# Refining a minibinder against an HxlR-type protein

The target is an HTH hxlR-type domain-containing protein from Actinomycetes.

Target sequence: MAARGGCKAVVADKWSMRVVSDLGAGPRRFTDLKRGLEGISQRMLTVTLRSLERDGIVTRTVLQVMPPNVTYELTPMGTAMLEAATPLLRWSTDYLPRITEARADYDARPGD

Starting binder: DDEEEEEAEAFIKAAEKISYKALKEALERNGIKNPKEIAAALATFKKLFRYYFKSFFKEMAEELKEAAKKKKK

The structures and binding outcomes here are all computational predictions, and none has been measured by experiment.

## Trial 1: Tyr51Ala

The starting design is the first reference. Tyr51, in the binder's second helix, lies against the target's Asp13. What would you expect Tyr51Ala to do to binding, if anything?

Result: It is predicted to strengthen binding greatly, and this design becomes the reference. Ala51 still touches Asp13, now joined by binder Lys47 and Leu48, while binder Tyr52 reaches target Arg18. Removing the bulky ring likely lets the helix settle closer.

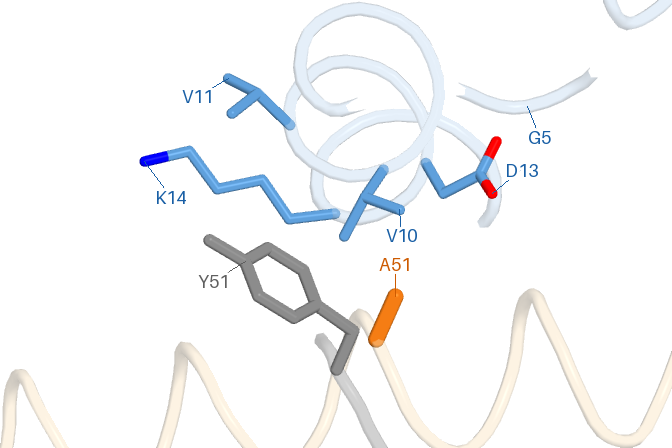
Tyr51Ala near target Asp13 and Lys14, with the old side chain gray, the new one orange and target residues blue. The close-ups each come from a single predicted structure, whose polar contacts are dashed; the description keeps to bonds found in a majority of the models.

## Trial 2: Leu23Lys, Asn30Ala, Phe45Met, Met60Ala

Binder Leu23 and Phe45 share a hydrophobic patch around target Met81 and Ala84. Binder Asn30 touches target Pro76 and Thr79, and binder Met60 touches target Tyr95 and Leu96. Do these replacements gain affinity?

Result: No, predicted affinity falls sharply, and the reference stays. The model cannot place the binder reliably, so new contacts are unknown. Burying a charged lysine in the patch is a plausible cause, but no replacement is tested alone.

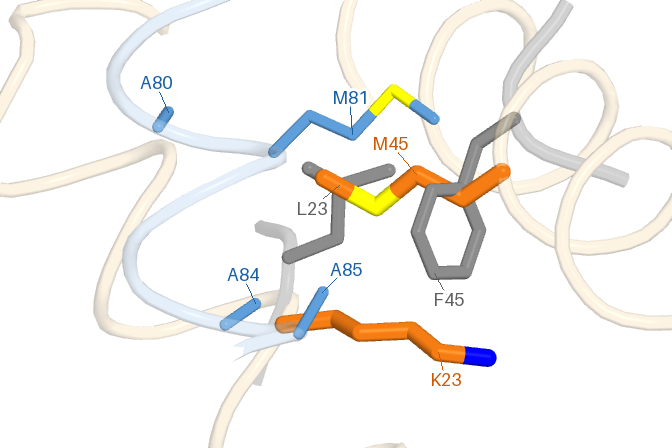
Phe45Met and Leu23Lys with target Ala80, Met81, Ala84 and Ala85.

## Trial 3: Ala40His, Phe56Glu

In the binder's second helix, Ala40 has no lasting target contact, while Phe56 rests on target Trp91 and Ser92. Does this pair compromise binding?

Result: It doesn't; predicted binding strengthens, and both enter the reference. His40 touches target Met77 and Asp55, hydrogen bonding to the latter's backbone. Glu56 forms a salt bridge with target Arg18, hydrogen bonds to Ser92 and touches Leu96. Both seem to find polar partners the old side chains could not use, so either may drive the gain.

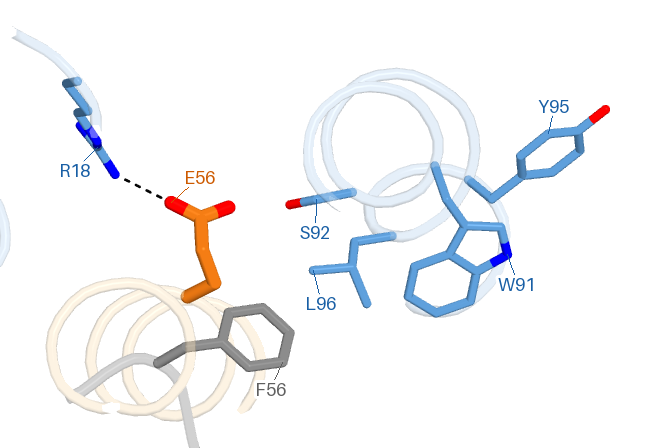
Phe56Glu among target Arg18, Trp91, Ser92 and Leu96.

## Trial 4: Lys47Arg, Phe49Leu, Glu63Lys, Ala68Glu

Along the same binder helix, Lys47 grazes target Ala12, Phe49 meets target Leu88, Glu63 meets target Thr100, and Ala68 has no regular partner. Would these replacements be a gain or a loss for binding?

Result: A predicted gain, and all four are carried forward. Arg47 forms salt bridges with target Asp13 and Asp55. Leu49 and Lys63 keep the old partners, and Glu68 remains free. Arginine's broad, positively charged tip suits the neighboring aspartates and is the likeliest explanation, though its contribution is not isolated.

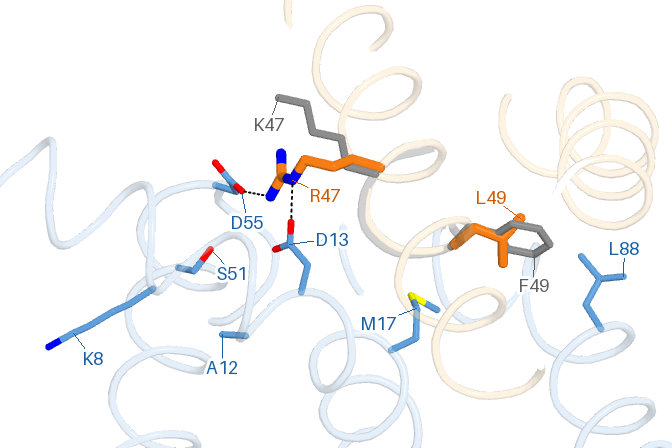
Lys47Arg and Phe49Leu with target Asp13, Asp55 and Leu88.

## Trial 5: Ser55Asp, Phe57Leu

Binder Ser55 sits against target Lys14, and binder Phe57 only brushes target Leu96. What consequence do these replacements have for binding?

Result: Binding is predicted to weaken, so neither is kept. Asp55 of the binder gains a salt bridge to target Arg18, and Leu57 stays marginal. Elsewhere, binder Glu7 loses its salt bridge to target Arg103, and binder Glu68 approaches the like-charged target Asp107. These shifts may outweigh the new pairing.

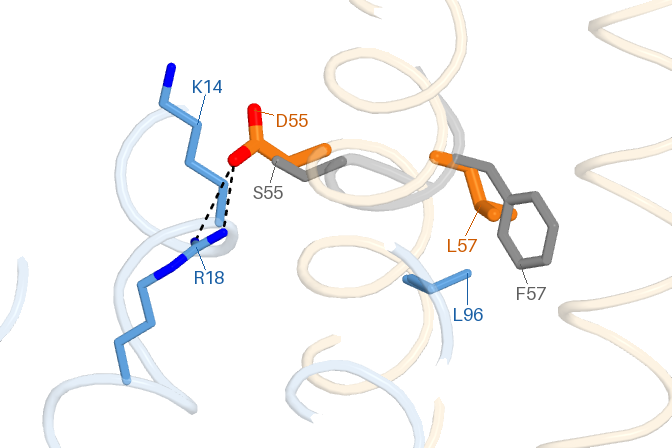
Ser55Asp and Phe57Leu near target Lys14, Arg18 and Leu96.

## Trial 6: Glu7Pro, Ile32Phe

Glu7, in the binder's first helix, pairs with target Arg103. Ile32, in the binder's loop, lies on target Pro76 and Met77. Would these replacements be worth keeping for binding purposes?

Result: No, predicted binding declines steeply, and the reference stands. Pro7 loses the salt bridge. Phe32 keeps the loop's contacts, but nearby binder Asn30 lets go of target Thr79 and Glu83. Proline may disturb the helix, or the larger ring may crowd the loop.

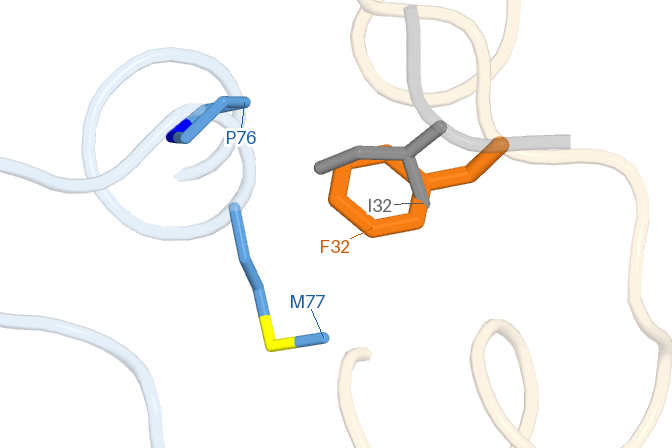
Ile32Phe against target Pro76 and Met77.

## Trial 7: Glu7Ala, Asn34Gly, Phe53Leu, Met60Val

Binder Glu7 pairs with target Arg103, and the loop's Asn34 has no stable contact. Binder Phe53 covers target Leu88 and Ser92, while binder Met60 meets target Thr100. What effect, if any, would you expect on binding?

Result: A weakening is predicted, so the set is dropped. Ala7, Gly34 and Leu53 make no lasting contact, although binder Glu4 takes over Arg103 and Val60 adds target Leu96. Leucine may be too short to replace the ring at 53, but the other replacements could share the blame.

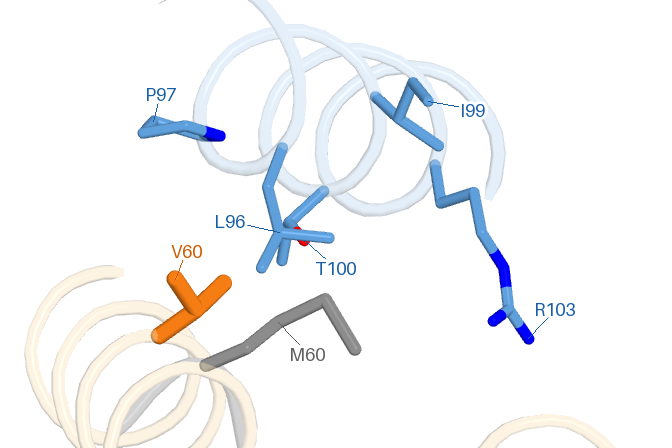
Met60Val near target Leu96 and Thr100.

## Trial 8: Tyr52Phe

Binder Tyr52 nestles among target Met17, Arg18, Leu89 and Ser92, hydrogen bonding to the serine. Is Tyr52Phe a gain-of-affinity replacement?

Result: No, predicted affinity is essentially unchanged, and the reference keeps tyrosine. Phe52 has the same neighbors without the hydrogen bond. The hydroxyl therefore seems to add little, perhaps because water would satisfy it equally well.

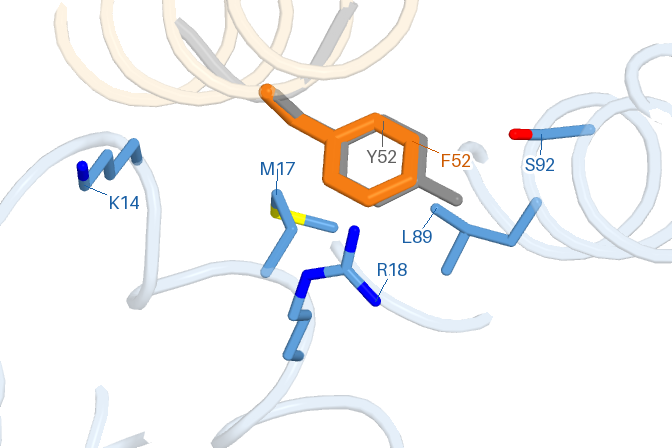
Tyr52Phe among target Met17, Arg18, Leu89 and Ser92.

## Trial 9: Asp2Lys

Asp2, at the start of the binder's first helix, makes no persistent target contact. Does reversing its charge with Asp2Lys compromise binding?

Result: No, predicted binding is intact but no better, so Asp2 stays. Lys2 finds no partner either, and is probably too remote for its charge to matter.

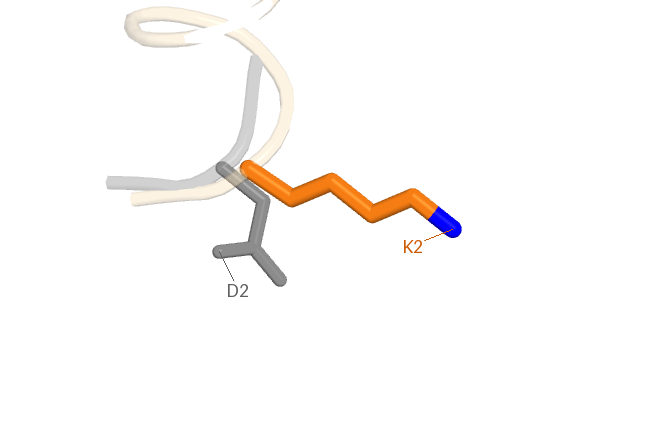
Asp2Lys, with no target residue close enough to draw.

## Trial 10: Leu27Gly, Phe57Leu

Leu27, in the binder's first helix, leans on target Ala80, and binder Phe57 skims target Leu96. Would this pair be a gain or a loss?

Result: A large predicted loss, and the reference holds. Leu57 now sits against Leu96, but Gly27 hardly reaches Ala80, and binder His40 loses target Asp55. Glycine removes hydrophobic surface and favors helices poorly, which may explain why this fares worse than the earlier pair containing Phe57Leu.

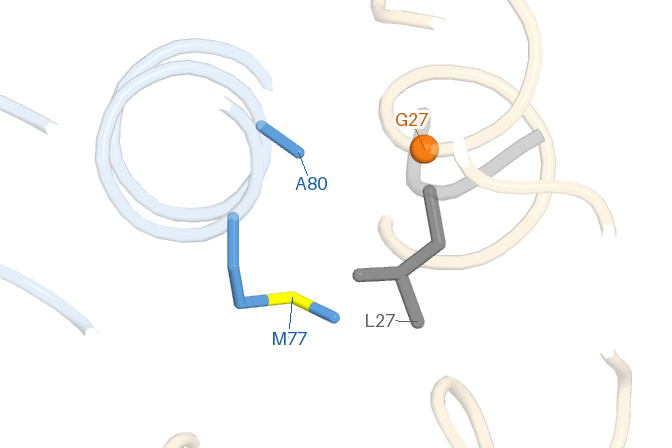
Leu27Gly near target Met77 and Ala80.

## Trial 11: Phe11Glu

Phe11, in the binder's first helix, rests against target Trp91. What consequence does Phe11Glu have for binding?

Result: Predicted binding becomes much weaker, so Phe11 stays. Glu11 has no steady partner. Binder Ala15 and Leu49 also lose target Leu88, and binder Glu7 loses target Arg103. The ring appears to anchor this region through hydrophobic contact that a carboxylate cannot supply.

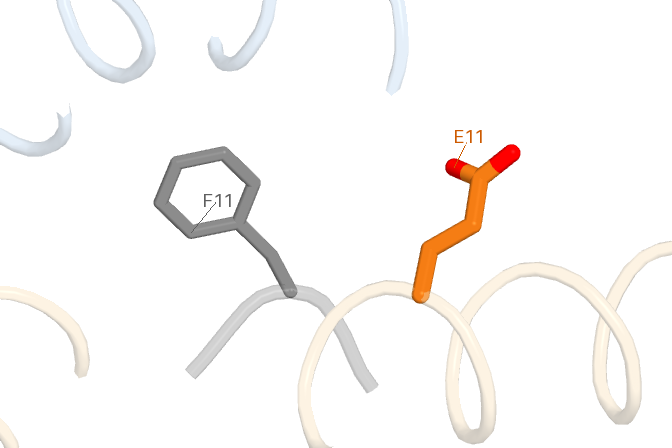
Phe11Glu, with the old binder laid onto the new pose and no target residue close enough to draw.

## Trial 12: Ser55Asp

Binder Ser55, beside target Lys14, is now replaced alone. Would Ser55Asp be worth keeping?

Result: Not especially; predicted binding barely changes, and serine remains. The aspartate forms salt bridges with target Lys14 and Arg18, but the cost of shedding water may cancel their benefit. This suggests that the loss in trial 5 comes from Phe57Leu or from the combination.

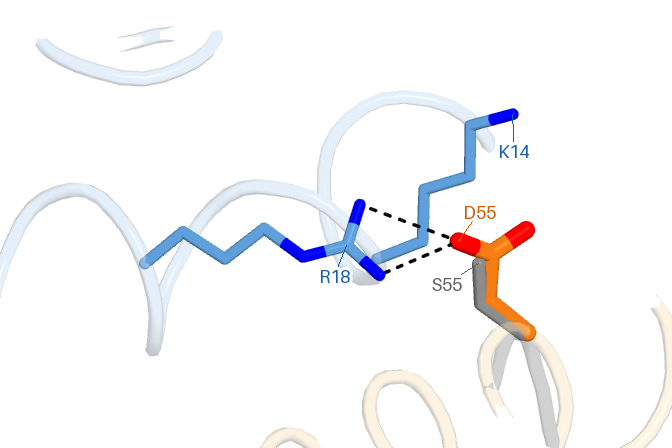
Ser55Asp with target Lys14 and Arg18.

## Trial 13: Thr44Ile, Glu59Lys, Met60Val, Lys71Ala

In the binder's second helix, Thr44 touches target Asp55 and Met81, Glu59 grazes target Arg18, and Met60 meets target Thr100. Binder Lys71 touches target Ala108 and hydrogen bonds to the Asp107 backbone. What would you expect these replacements to do to binding?

Result: They are expected to weaken it, and none is adopted. Ile44 keeps the same partners and Val60 adds target Leu96. However, Lys59 brings positive charge near Arg18, and Ala71 loses its hold on the target. Repulsion and the lost contacts could each contribute.

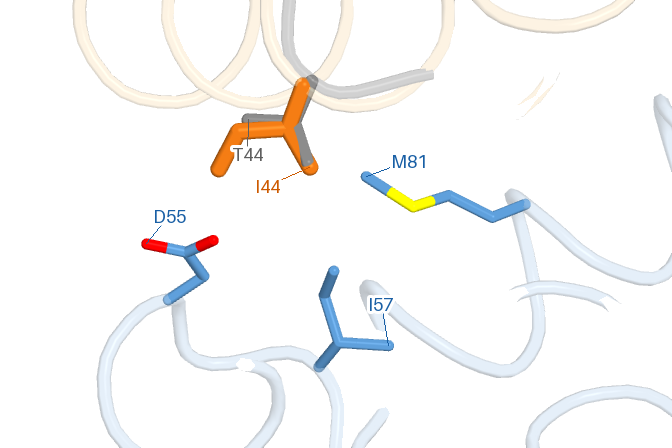
Thr44Ile near target Asp55, Ile57 and Met81.

## Trial 14: Asn30Phe, Ala67Leu

Binder Asn30 touches target Pro76, Thr79 and Ala80 and hydrogen bonds to Glu83. Binder Ala67 just reaches target Ala104. Does this pair gain affinity?

Result: No, modeled affinity stays about level, and the reference is retained. Phe30 keeps those neighbors but loses the hydrogen bond. Leu67 settles on Ala104, while binder Leu64 leaves target Thr100 and binder Glu68 nears the acidic target Asp107. Gains and losses may simply balance.

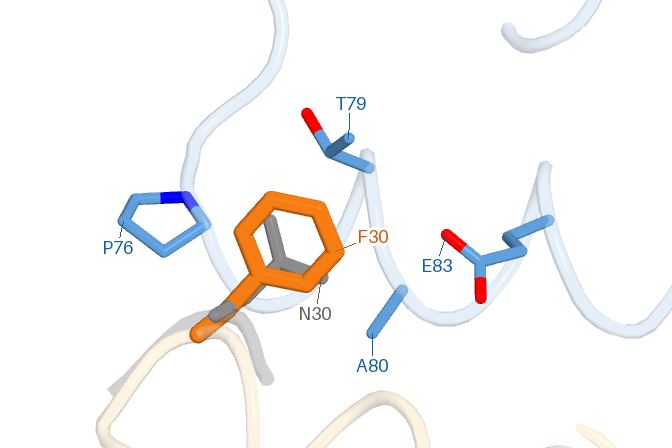
Asn30Phe among target Pro76, Thr79, Ala80 and Glu83.

## Trial 15: Phe11Thr, Ile32Leu, Ala51Gly, Leu64His

Binder Phe11 meets target Trp91, Ile32 meets target Pro76 and Met77, and Ala51 meets target Asp13. Binder Leu64 spans target Thr100, Arg103 and Ala104. Do these replacements compromise binding?

Result: Yes, the prediction is weaker binding, and they are discarded. Thr11 loses Trp91, Gly51 scarcely reaches Asp13, and Leu32 keeps its partners. His64 trades Thr100 for a hydrogen bond to target Asp107. Given trial 11, losing the Phe11 ring is a likely contributor, though it is not isolated here.

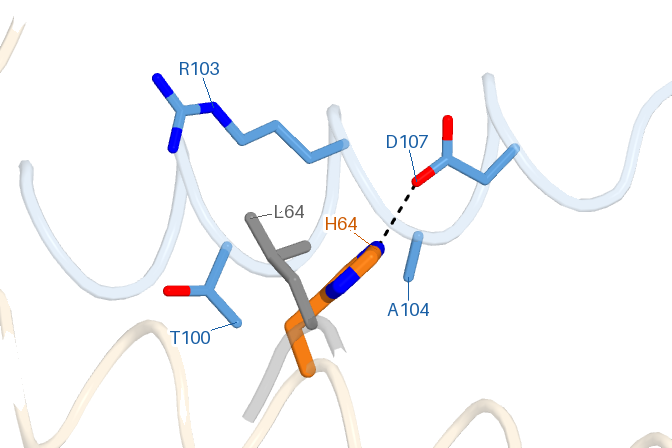
Leu64His near target Thr100, Arg103, Ala104 and Asp107.

## Trial 16: Ile32Val

The binder's loop residue Ile32 lies on target Pro76 and Met77. Would Ile32Val be a gain or a loss?

Result: Neither, by prediction, so isoleucine stays. Val32 keeps both partners, suggesting that a slightly smaller branched side chain suffices.

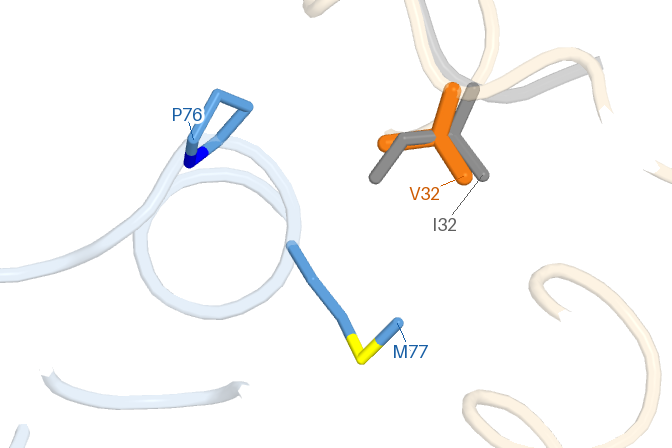
Ile32Val against target Pro76 and Met77.

## The best design

The best design is the reference from trial 4, carrying Ala40His, Lys47Arg, Phe49Leu, Tyr51Ala, Phe56Glu, Glu63Lys and Ala68Glu. It is predicted to bind far better than the start, with a confidently modeled interface.

Final binder: DDEEEEEAEAFIKAAEKISYKALKEALERNGIKNPKEIAHALATFKRLLRAYFKSEFKEMAEKLKEAEKKKKK

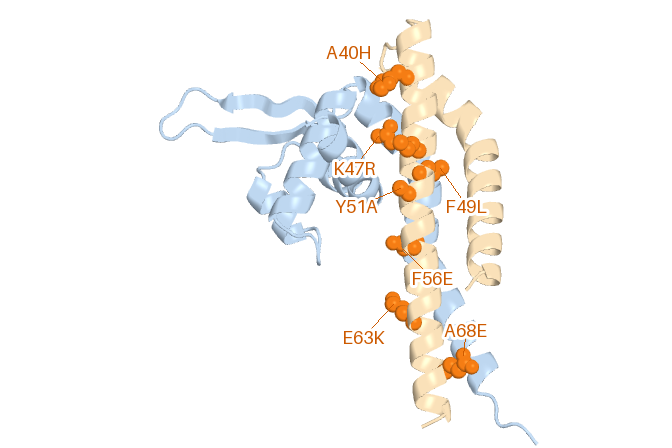
The whole final complex, with the target pale blue, the binder pale orange and side chains that differ from the start as orange spheres.

## What this target wants from a binder

The predictions favor hydrophobic cover for the target helix running from Pro76 to Ser92. The clearest case is binder Phe11 against target Trp91. Binder Leu23, Leu27, Phe45 and Phe53 also look worth preserving, although they change only in groups. Binder position 52 accepts tyrosine or phenylalanine, and 32 accepts isoleucine or valine.

Beside target Asp13, the models strongly prefer alanine to tyrosine at binder position 51. The favored designs also meet the target's polar groups with complementary side chains: Arg47 for target Asp13 and Asp55, His40 for the target Asp55 backbone, and Glu56 for target Arg18. Extra salt bridges do not guarantee a predicted gain, as binder position 55 shows.

The predictions argue most directly against glutamate at binder position 11. On evidence from combined replacements, they also discourage charge in the hydrophobic patch, proline or glycine within the helices, positive charge near target Arg18, and shortening binder Phe57 or Met60.